# Mutating a minibinder against a bacterial DUF192 protein

The target is a bacterial DUF192 domain-containing protein. Its binding site combines a short helical stretch with neighboring loops and strands, and the binder was a 92-residue miniprotein.

Target sequence: MRINRHLSAWVSAGLLLAALAGQAGGQEVSEHGNPWVRVTVGKVTVQAEAVRTPERLFLGLSYRTGLPEGRGMLFFMPNQEVQNFCMRGMRLPLDLIWISAGRVAGITRNVPPTFPGDLTSPAPVNQVLEVPGGFADRHGIKAGDPVRWQ

Starting binder: MINLGENSSYGKEFFKALAKYLDKEEFKEAKKFFNSILDSFGDIKEFKEKYKKYKEKKKDELKKILKKLEKGDNEKVRFMAEFFSYLLLKIL

This is the structural model for those sequences.
Amino acid sequence: MRINRHLSAWVSAGLLLAALAGQAGGQEVSEHGNPWVRVTVGKVTVQAEAVRTPERLFLGLSYRTGLPEGRGMLFFMPNQEVQNFCMRGMRLPLDLIWISAGRVAGITRNVPPTFPGDLTSPAPVNQVLEVPGGFADRHGIKAGDPVRWQ
Amino acid sequence: MINLGENSSYGKEFFKALAKYLDKEEFKEAKKFFNSILDSFGDIKEFKEKYKKYKEKKKDELKKILKKLEKGDNEKVRFMAEFFSYLLLKIL
């Protein structure tokens, strides 16, 4: 049972819309300066920070102290290839959802923030979605699932 | 986040290209410097401290080389050059 469904059942369109409009309509970028994108993976939607520039791709989610369920970061890689990622500077566990041709190419699950090694995509990919560790299992996300964003 | 270390495909292409602009000893120093930046892991404060220790005239030479690499043919080299140029500009 979700709190949001209960709130939706009580929808005073004015109050809920005003609160959402105040937050969403006033912020086109995150508090970290990254544009927002809505990413749909299978049947679940993630509000992700989009990163494309070298310095933002290198920084990622490093040093973040929180990553709420339903939030993440979508990495737009400069080319489609086997990508190599890491957890250096992370304080939170992550799932890495590897994306190619609008589909989940694979998932690296529940990587602890202290993991010292390389995280290699299972195939050439051009986007990577980082979400809270365990997210893919909780939402039934699997290889082959469609991915789109807006 | 993306891994840009010297053994990654990005690092390998970048250092191969960088070596063409520097003699053997200059390249050794520059490679140590760029690797130390990557080990700072986006900590701007730590990066600034390491950059202050780097020799003054070597800083200008590296900036000029990075500008040339940003306009080259290899997209991974351009990516890395843009990254390091950004960091060097942020500490000025």
């Amino acid at each position: 049972m979700r709190i949001n469904r209960h709130l939706s059942a009580w929808v005073s369109a004015g109050l809920l819309l005003a609160a959402l409009a105040g937050q969403a309509g006033g912020q086109e970028v995150s508090e970290h300066g990254n544009p927002w994108v809505r990413v749909t993976v299978g049947k679940v939607t993630v509000q992700a920070e989009a990163v494309r520039t070298p310095e933002r791709l290198f920084l990622g989610l490093s040093y973040r102290t929180g990553l709420p369920e339903g939030r993440g970061m979508l990495f737009f890689m400069p080319n489609q290839e086997v990508q190599n990622f890491c957890m250096r500077g992370m304080r939170l566990p992550l799932d890495l959802i590897w994306i190619s041709a609008g589909r989940v190419a694979g998932i690296t699950r529940n990587v602890p923030p202290t993991f010292p090694g390389d995280l290699t995509s299972p195939a050439p990919v051009n986007q990577v979605l980082e979400v809270p560790g365990g997210f893919a299992d909780r939402h039934g996300i699997k290889a082959g699932d469609p991915v789109r964003w807006q | 986040m993306i891994n840009l270390g010297e053994n990654s495909s990005y690092g390998k292409e970048f250092f191969k290209a960088l070596a063409k602009y520097l003699d053997k000893e200059e390249f050794k120093e520059a490679k140590k410097f760029f690797n130390s930046i990557l080990d700072s892991f986006g900590d701007i404060k730590e990066f600034k401290e390491k950059y202050k220790k780097y020799k003054e005239k070597k800083k200008d030479e590296l900036k000029k080389i990075l500008k040339k690499l940003e306009k080259g043919d290899n997209e991974k080299v351009r990516f890395m050059a843009e990254f390091f140029s950004y960091l060097l500009l942020k500490i000025l």

No binder here was made or assayed: all structures and binding effects are computed predictions.

At the start, the binder's N-terminal residues formed backbone hydrogen bonds with target Leu57, Asn84 and Cys86. Its fifth helix lay against target Pro54, Glu55 and Phe58, while its second helix and the following loop also reached Phe58. Each variant was compared with its parent, the best design up to that point.

## Isoleucine in place of Leu38, phenylalanine in place of Glu75

Under these mutations, predicted affinity moved upward. Binder Glu75, in helix 5, had only grazed target Pro78 and Asn79, whereas phenylalanine rested against both. Ile38, in helix 2, kept leucine's contact with target Phe58. Ring-on-proline packing plausibly helped, although neither mutation was tested alone. Both were carried forward.

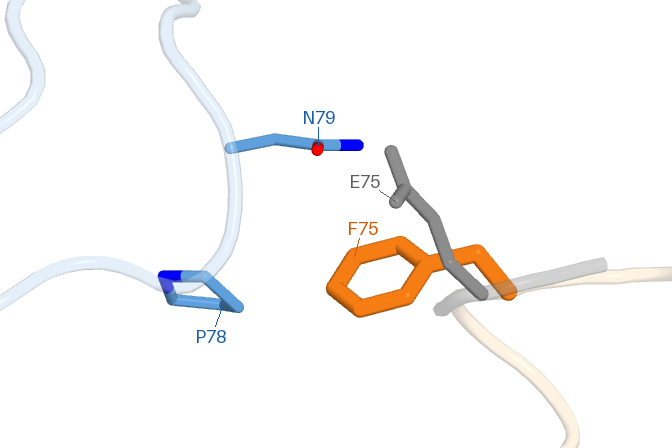
Phenylalanine in place of Glu75 beside target Pro78 and Asn79, with the old side chain gray, the new one orange and target residues blue. Each close-up shows one of several predicted models, with close polar atoms joined by dashes; the text goes by what most predictions agree on, which may be fewer bonds.

## Threonine in place of Ile38, glutamate in place of Tyr86

Per the model, this pair probably left recognition intact. Binder Thr38 still met target Phe58 and added a backbone hydrogen bond with Arg88. In helix 5, Glu86 replaced packing against target Glu55 with a nearby like charge, but binder Lys90 gained a salt bridge to Glu55. These effects may have cancelled, and the parent stayed.

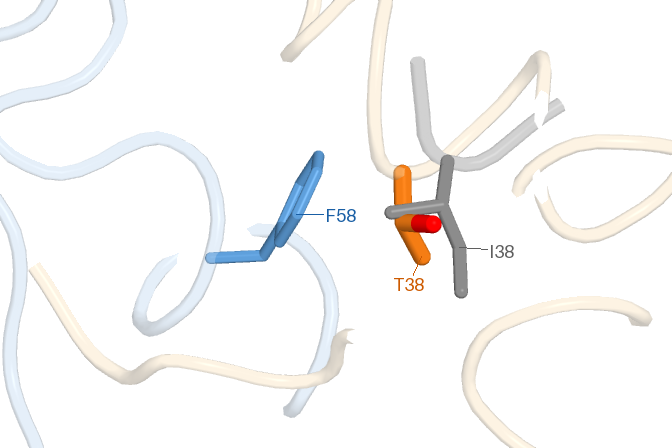
Threonine in place of Ile38, with target Phe58.

## Tyrosine in place of Phe41, isoleucine in place of Leu87

This pair was flagged for a possible affinity gain. Binder loop residue 41 kept its contacts with target Phe58 and Leu59, and now also hydrogen-bonded to Glu55 and made a backbone hydrogen bond with Arg88. Tyrosine's hydroxyl suits a carboxylate partner. Binder Ile87, in helix 5, only brushed Glu55, so tyrosine seemed the likelier contributor. Both were kept.

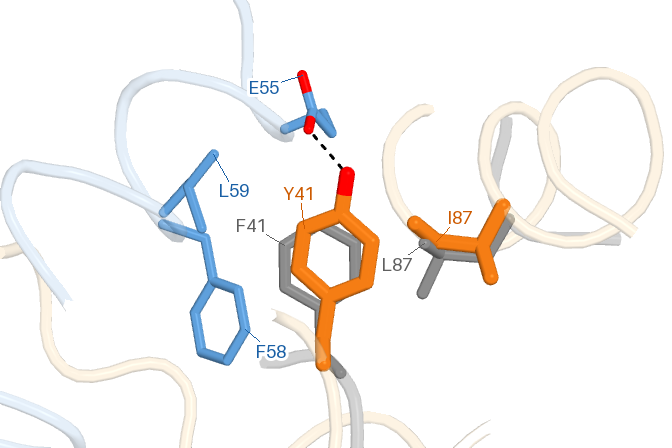
Tyrosine in place of Phe41 and isoleucine in place of Leu87, with target Glu55, Phe58 and Leu59.

## Phenylalanine in place of Tyr41, phenylalanine in place of Gly42

In predicted binding, this variant was a step backward. Binder residue 41 left target Glu55, Phe58 and Leu59 for Tyr63 and Arg88, while Phe42 settled against Leu59. Losing the hydroxyl, the flexible glycine or both may have rearranged the loop.

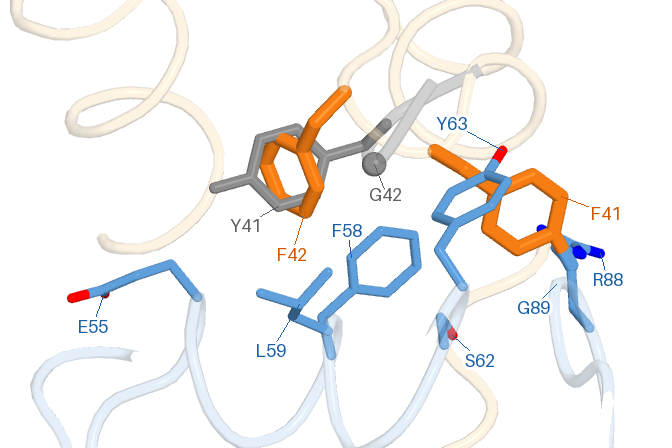
Phenylalanine in place of Tyr41 and Gly42, with target residues including Glu55, Leu59, Tyr63 and Arg88.

## Glutamate in place of Lys50

Under this charge reversal, computed affinity rose. Binder position 50, in helix 3, had no stable target contact before or after, and Tyr41 lost its packing against target Leu59. The contacts did not explain the gain. Glu50 joined the parent.

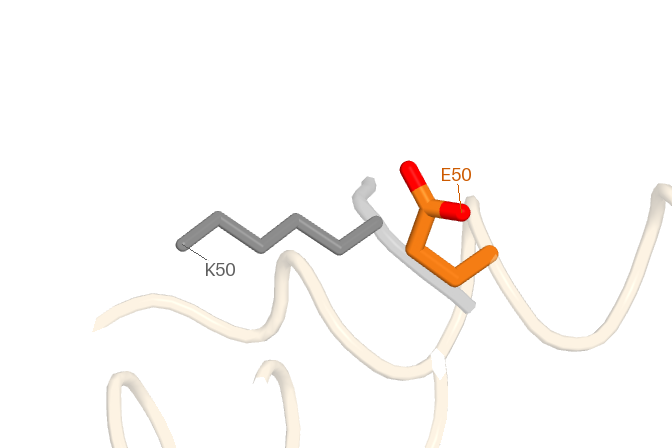
Glutamate in place of Lys50, with no target residue close enough to draw.

## Histidine in place of Glu82

Per the model, histidine probably impaired recognition severely. Like glutamate, it sat against target Pro54 from helix 5. Binder Tyr41, however, lost its hold on target Glu55, and Asp43 lost Tyr63. With only one mutation involved, this suggested that position 82 influenced how the loop was seated.

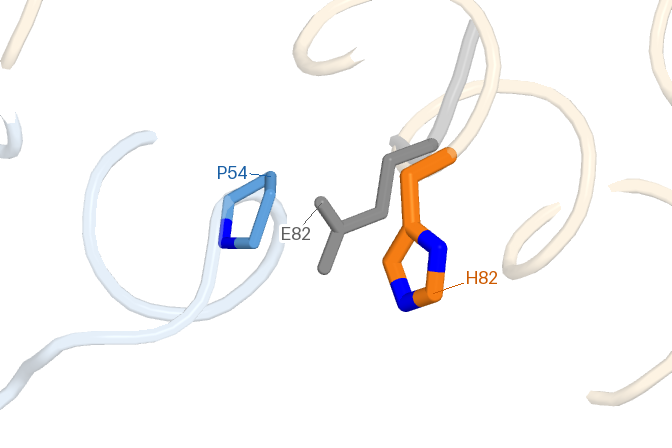
Histidine in place of Glu82, with target Pro54.

## Valine in place of Ile38, histidine in place of Tyr86

The flag here was a possible affinity loss. Binder Val38 still touched target Phe58 and His86 still touched Glu55, though Asp43 lost Tyr63. Smaller side chains might have packed less well, but the earlier Thr38/Glu86 pair had been tolerated, so size alone was a poor explanation.

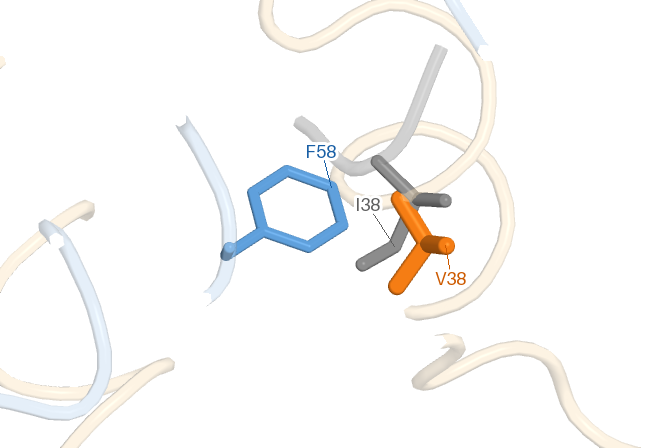
Valine in place of Ile38, with target Phe58.

## Lysine in place of Tyr41, tryptophan in place of Glu82

For modelled binding, this was a long step back from the parent. Although lysine could in principle pair with target Glu55, binder Lys41 abandoned Glu55 and Phe58 for Tyr63 and the like-charged Arg88. Trp82 touched target Pro54 and Glu55. Either mutation could have caused the loss.

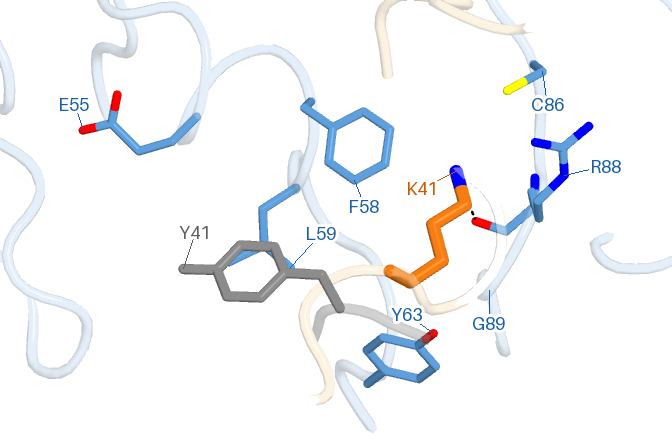
Lysine in place of Tyr41, with target residues including Glu55, Phe58, Tyr63 and Arg88.

## Alanine in place of Gly42

With alanine here, expected affinity fell. The added methyl group gave binder residue 42 firmer contact with target Tyr63, but Asp43 lost that same partner and Asn3 lost Cys86. Together with the Phe42 variant, this suggested that the loop preferred glycine's backbone freedom.

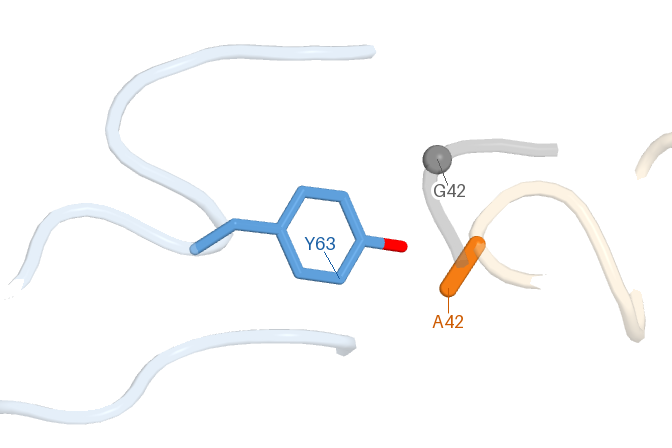
Alanine in place of Gly42 beside target Tyr63, with the old binder laid onto the new pose.

## Lysine in place of Leu4, tyrosine in place of Glu82

The model indicated that these mutations probably impaired recognition greatly. Binder Lys4, in the N-terminal loop, kept contact with target Phe58 and hydrogen-bonded to its backbone, and Tyr82 stayed on Pro54. Yet binder Ile38 lost Phe58 and Tyr41 lost Glu55. A ring at 82 had again accompanied a large drop, though lysine may have contributed.

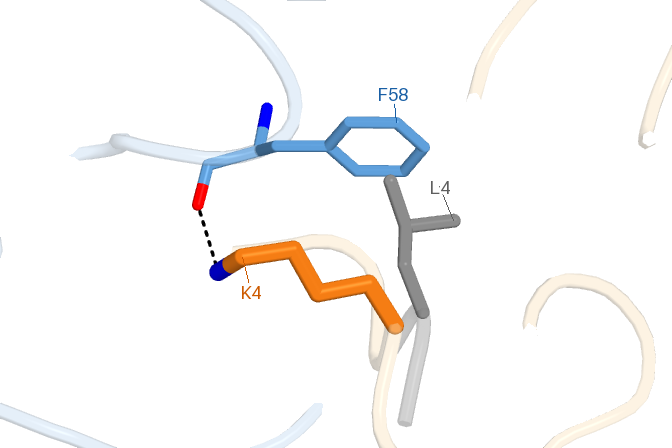
Lysine in place of Leu4, with target Phe58.

## Tryptophan in place of Ile37, tyrosine in place of Phe75

This variant was flagged for a possible large affinity loss. Binder Trp37, in helix 2, skimmed target Phe58 just as isoleucine had. Tyr75 hydrogen-bonded to target Glu81 but gave up Pro78. The pose shifted, separating binder Ile2 from Phe58 and Tyr41 from Glu55, which probably outweighed the new bonds.

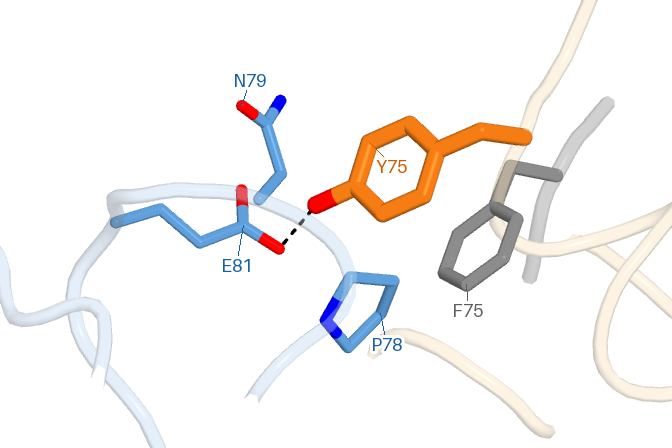
Tyrosine in place of Phe75, with target Pro78, Asn79 and Glu81.

## Lysine in place of Ile37, methionine in place of Lys76

In terms of predicted binding, this pair fell far behind the parent. Uncharged methionine could not maintain the salt bridge from binder helix 5 to target Glu81, and neither new residue held a target contact. Binder Tyr41 also lost its hydrogen bond to Glu55. The missing charge pair was a plausible cause, though Lys37 could have disturbed the binder's own packing.

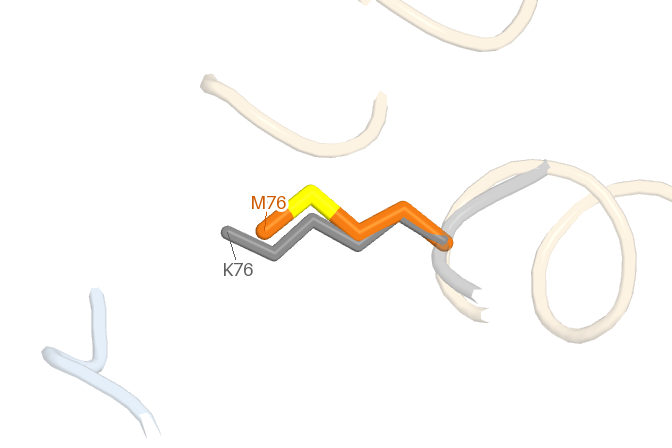
Methionine in place of Lys76, with the old binder laid onto the new pose and no target residue close enough to draw.

## Serine in place of Asn3, phenylalanine in place of Leu4

Under these N-terminal mutations, modelled affinity dropped sharply. Binder Ser3 preserved the hydrogen bonds to target Asn84 and Asp118 but no longer reached Phe85. Phe4, like leucine, lay against target Phe58. Such modest contact changes did not account for the size of the loss.

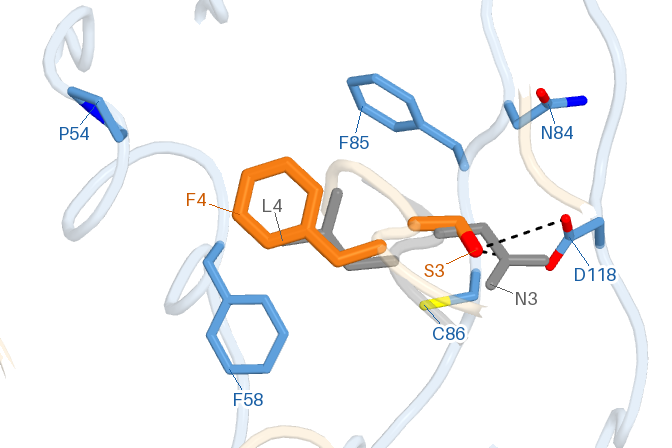
Serine in place of Asn3 and phenylalanine in place of Leu4, with target residues including Phe58, Asn84, Phe85 and Asp118.

## Leucine in place of Met1, lysine in place of Ile87

Per the model, recognition probably suffered badly. Binder Leu1 kept the backbone hydrogen bonds to target Cys86 and Glu130 but lost the target's Ser62 and Phe75. Methionine's longer, unbranched chain may have fitted this pocket better. Binder Lys87 formed no salt bridge with nearby Glu55 and may have shared the blame.

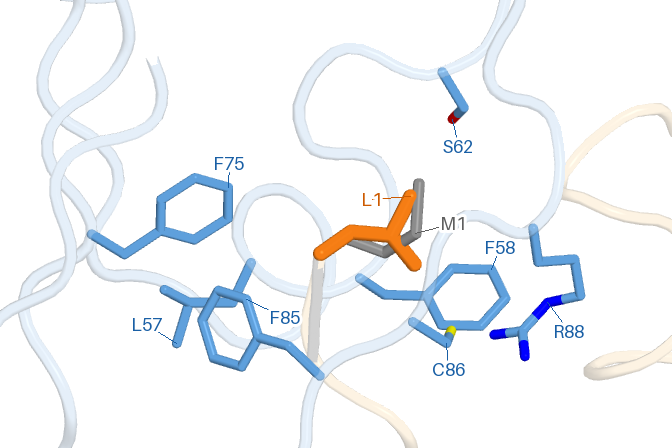
Leucine in place of Met1, with target residues including Phe58, Ser62, Phe75 and Cys86.

## Methionine in place of Tyr41, tryptophan in place of Phe79

The prediction flagged a possible steep loss of affinity. Binder Met41 kept target Phe58 but, lacking a hydroxyl, lost the hydrogen bond to Glu55. In helix 5, Trp79 retained phenylalanine's contacts with target Pro54, Leu57 and Pro78, while binder Ile38 came off Phe58. The lost bond or the larger ring could have been responsible.

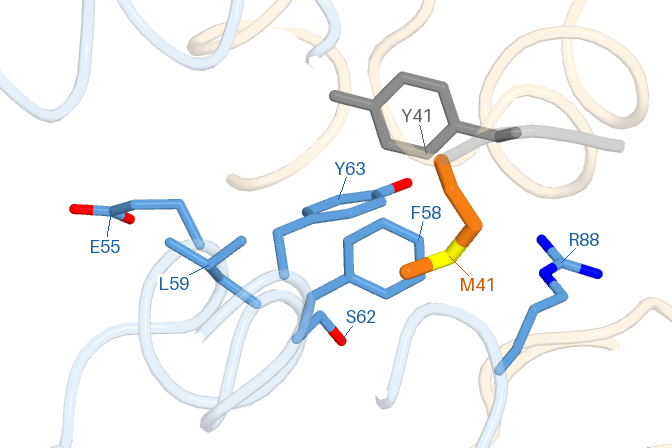
Methionine in place of Tyr41, with target residues including Glu55, Phe58, Tyr63 and Arg88.

## The resulting design

The best design carried Ile38, Tyr41, Glu50, Phe75 and Ile87. Its predicted binding was far better than the starting binder's, and its interface was modelled with confidence.

Final binder: MINLGENSSYGKEFFKALAKYLDKEEFKEAKKFFNSIIDSYGDIKEFKEEYKKYKEKKKDELKKILKKLEKGDNFKVRFMAEFFSYILLKIL

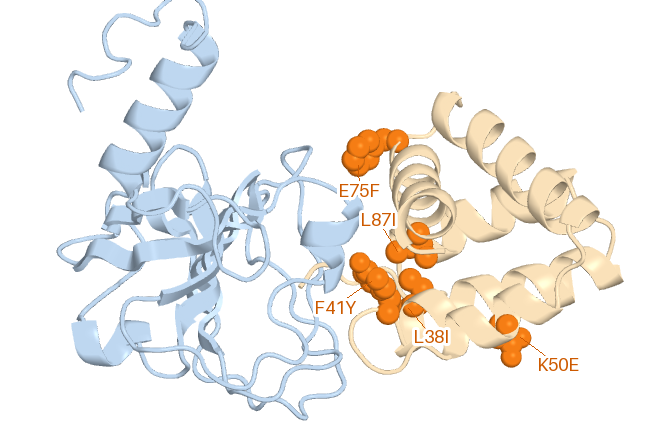
The final complex, with the target pale blue, the binder pale orange and side chains that differ from the start as orange spheres.

## What this target wants from a binder

The predictions favored hydrophobic cover around target Phe58, supplied by binder Met1, Ile2, Leu4, Ile38, Tyr41 and Phe83. At the N-terminus, they favored a long, flexible methionine and an asparagine at 3, with backbone hydrogen bonds to target Cys86 and Asn84.

In the binder's loop, they favored tyrosine at 41, hydrogen-bonded to target Glu55, followed by glycine. Along helix 5, they favored phenylalanines at 75 and 79 against target Pro78, lysine at 76 opposite Glu81, and glutamate at 82 beside Pro54. Away from the interface, glutamate was preferred to lysine at binder position 50.

The predictions argued against aromatic rings at binder position 82, side chains at 42, and changes that pulled Tyr41 off target Glu55. Most mutations came in pairs, so the best-isolated preferences were those at 42, 50 and 82.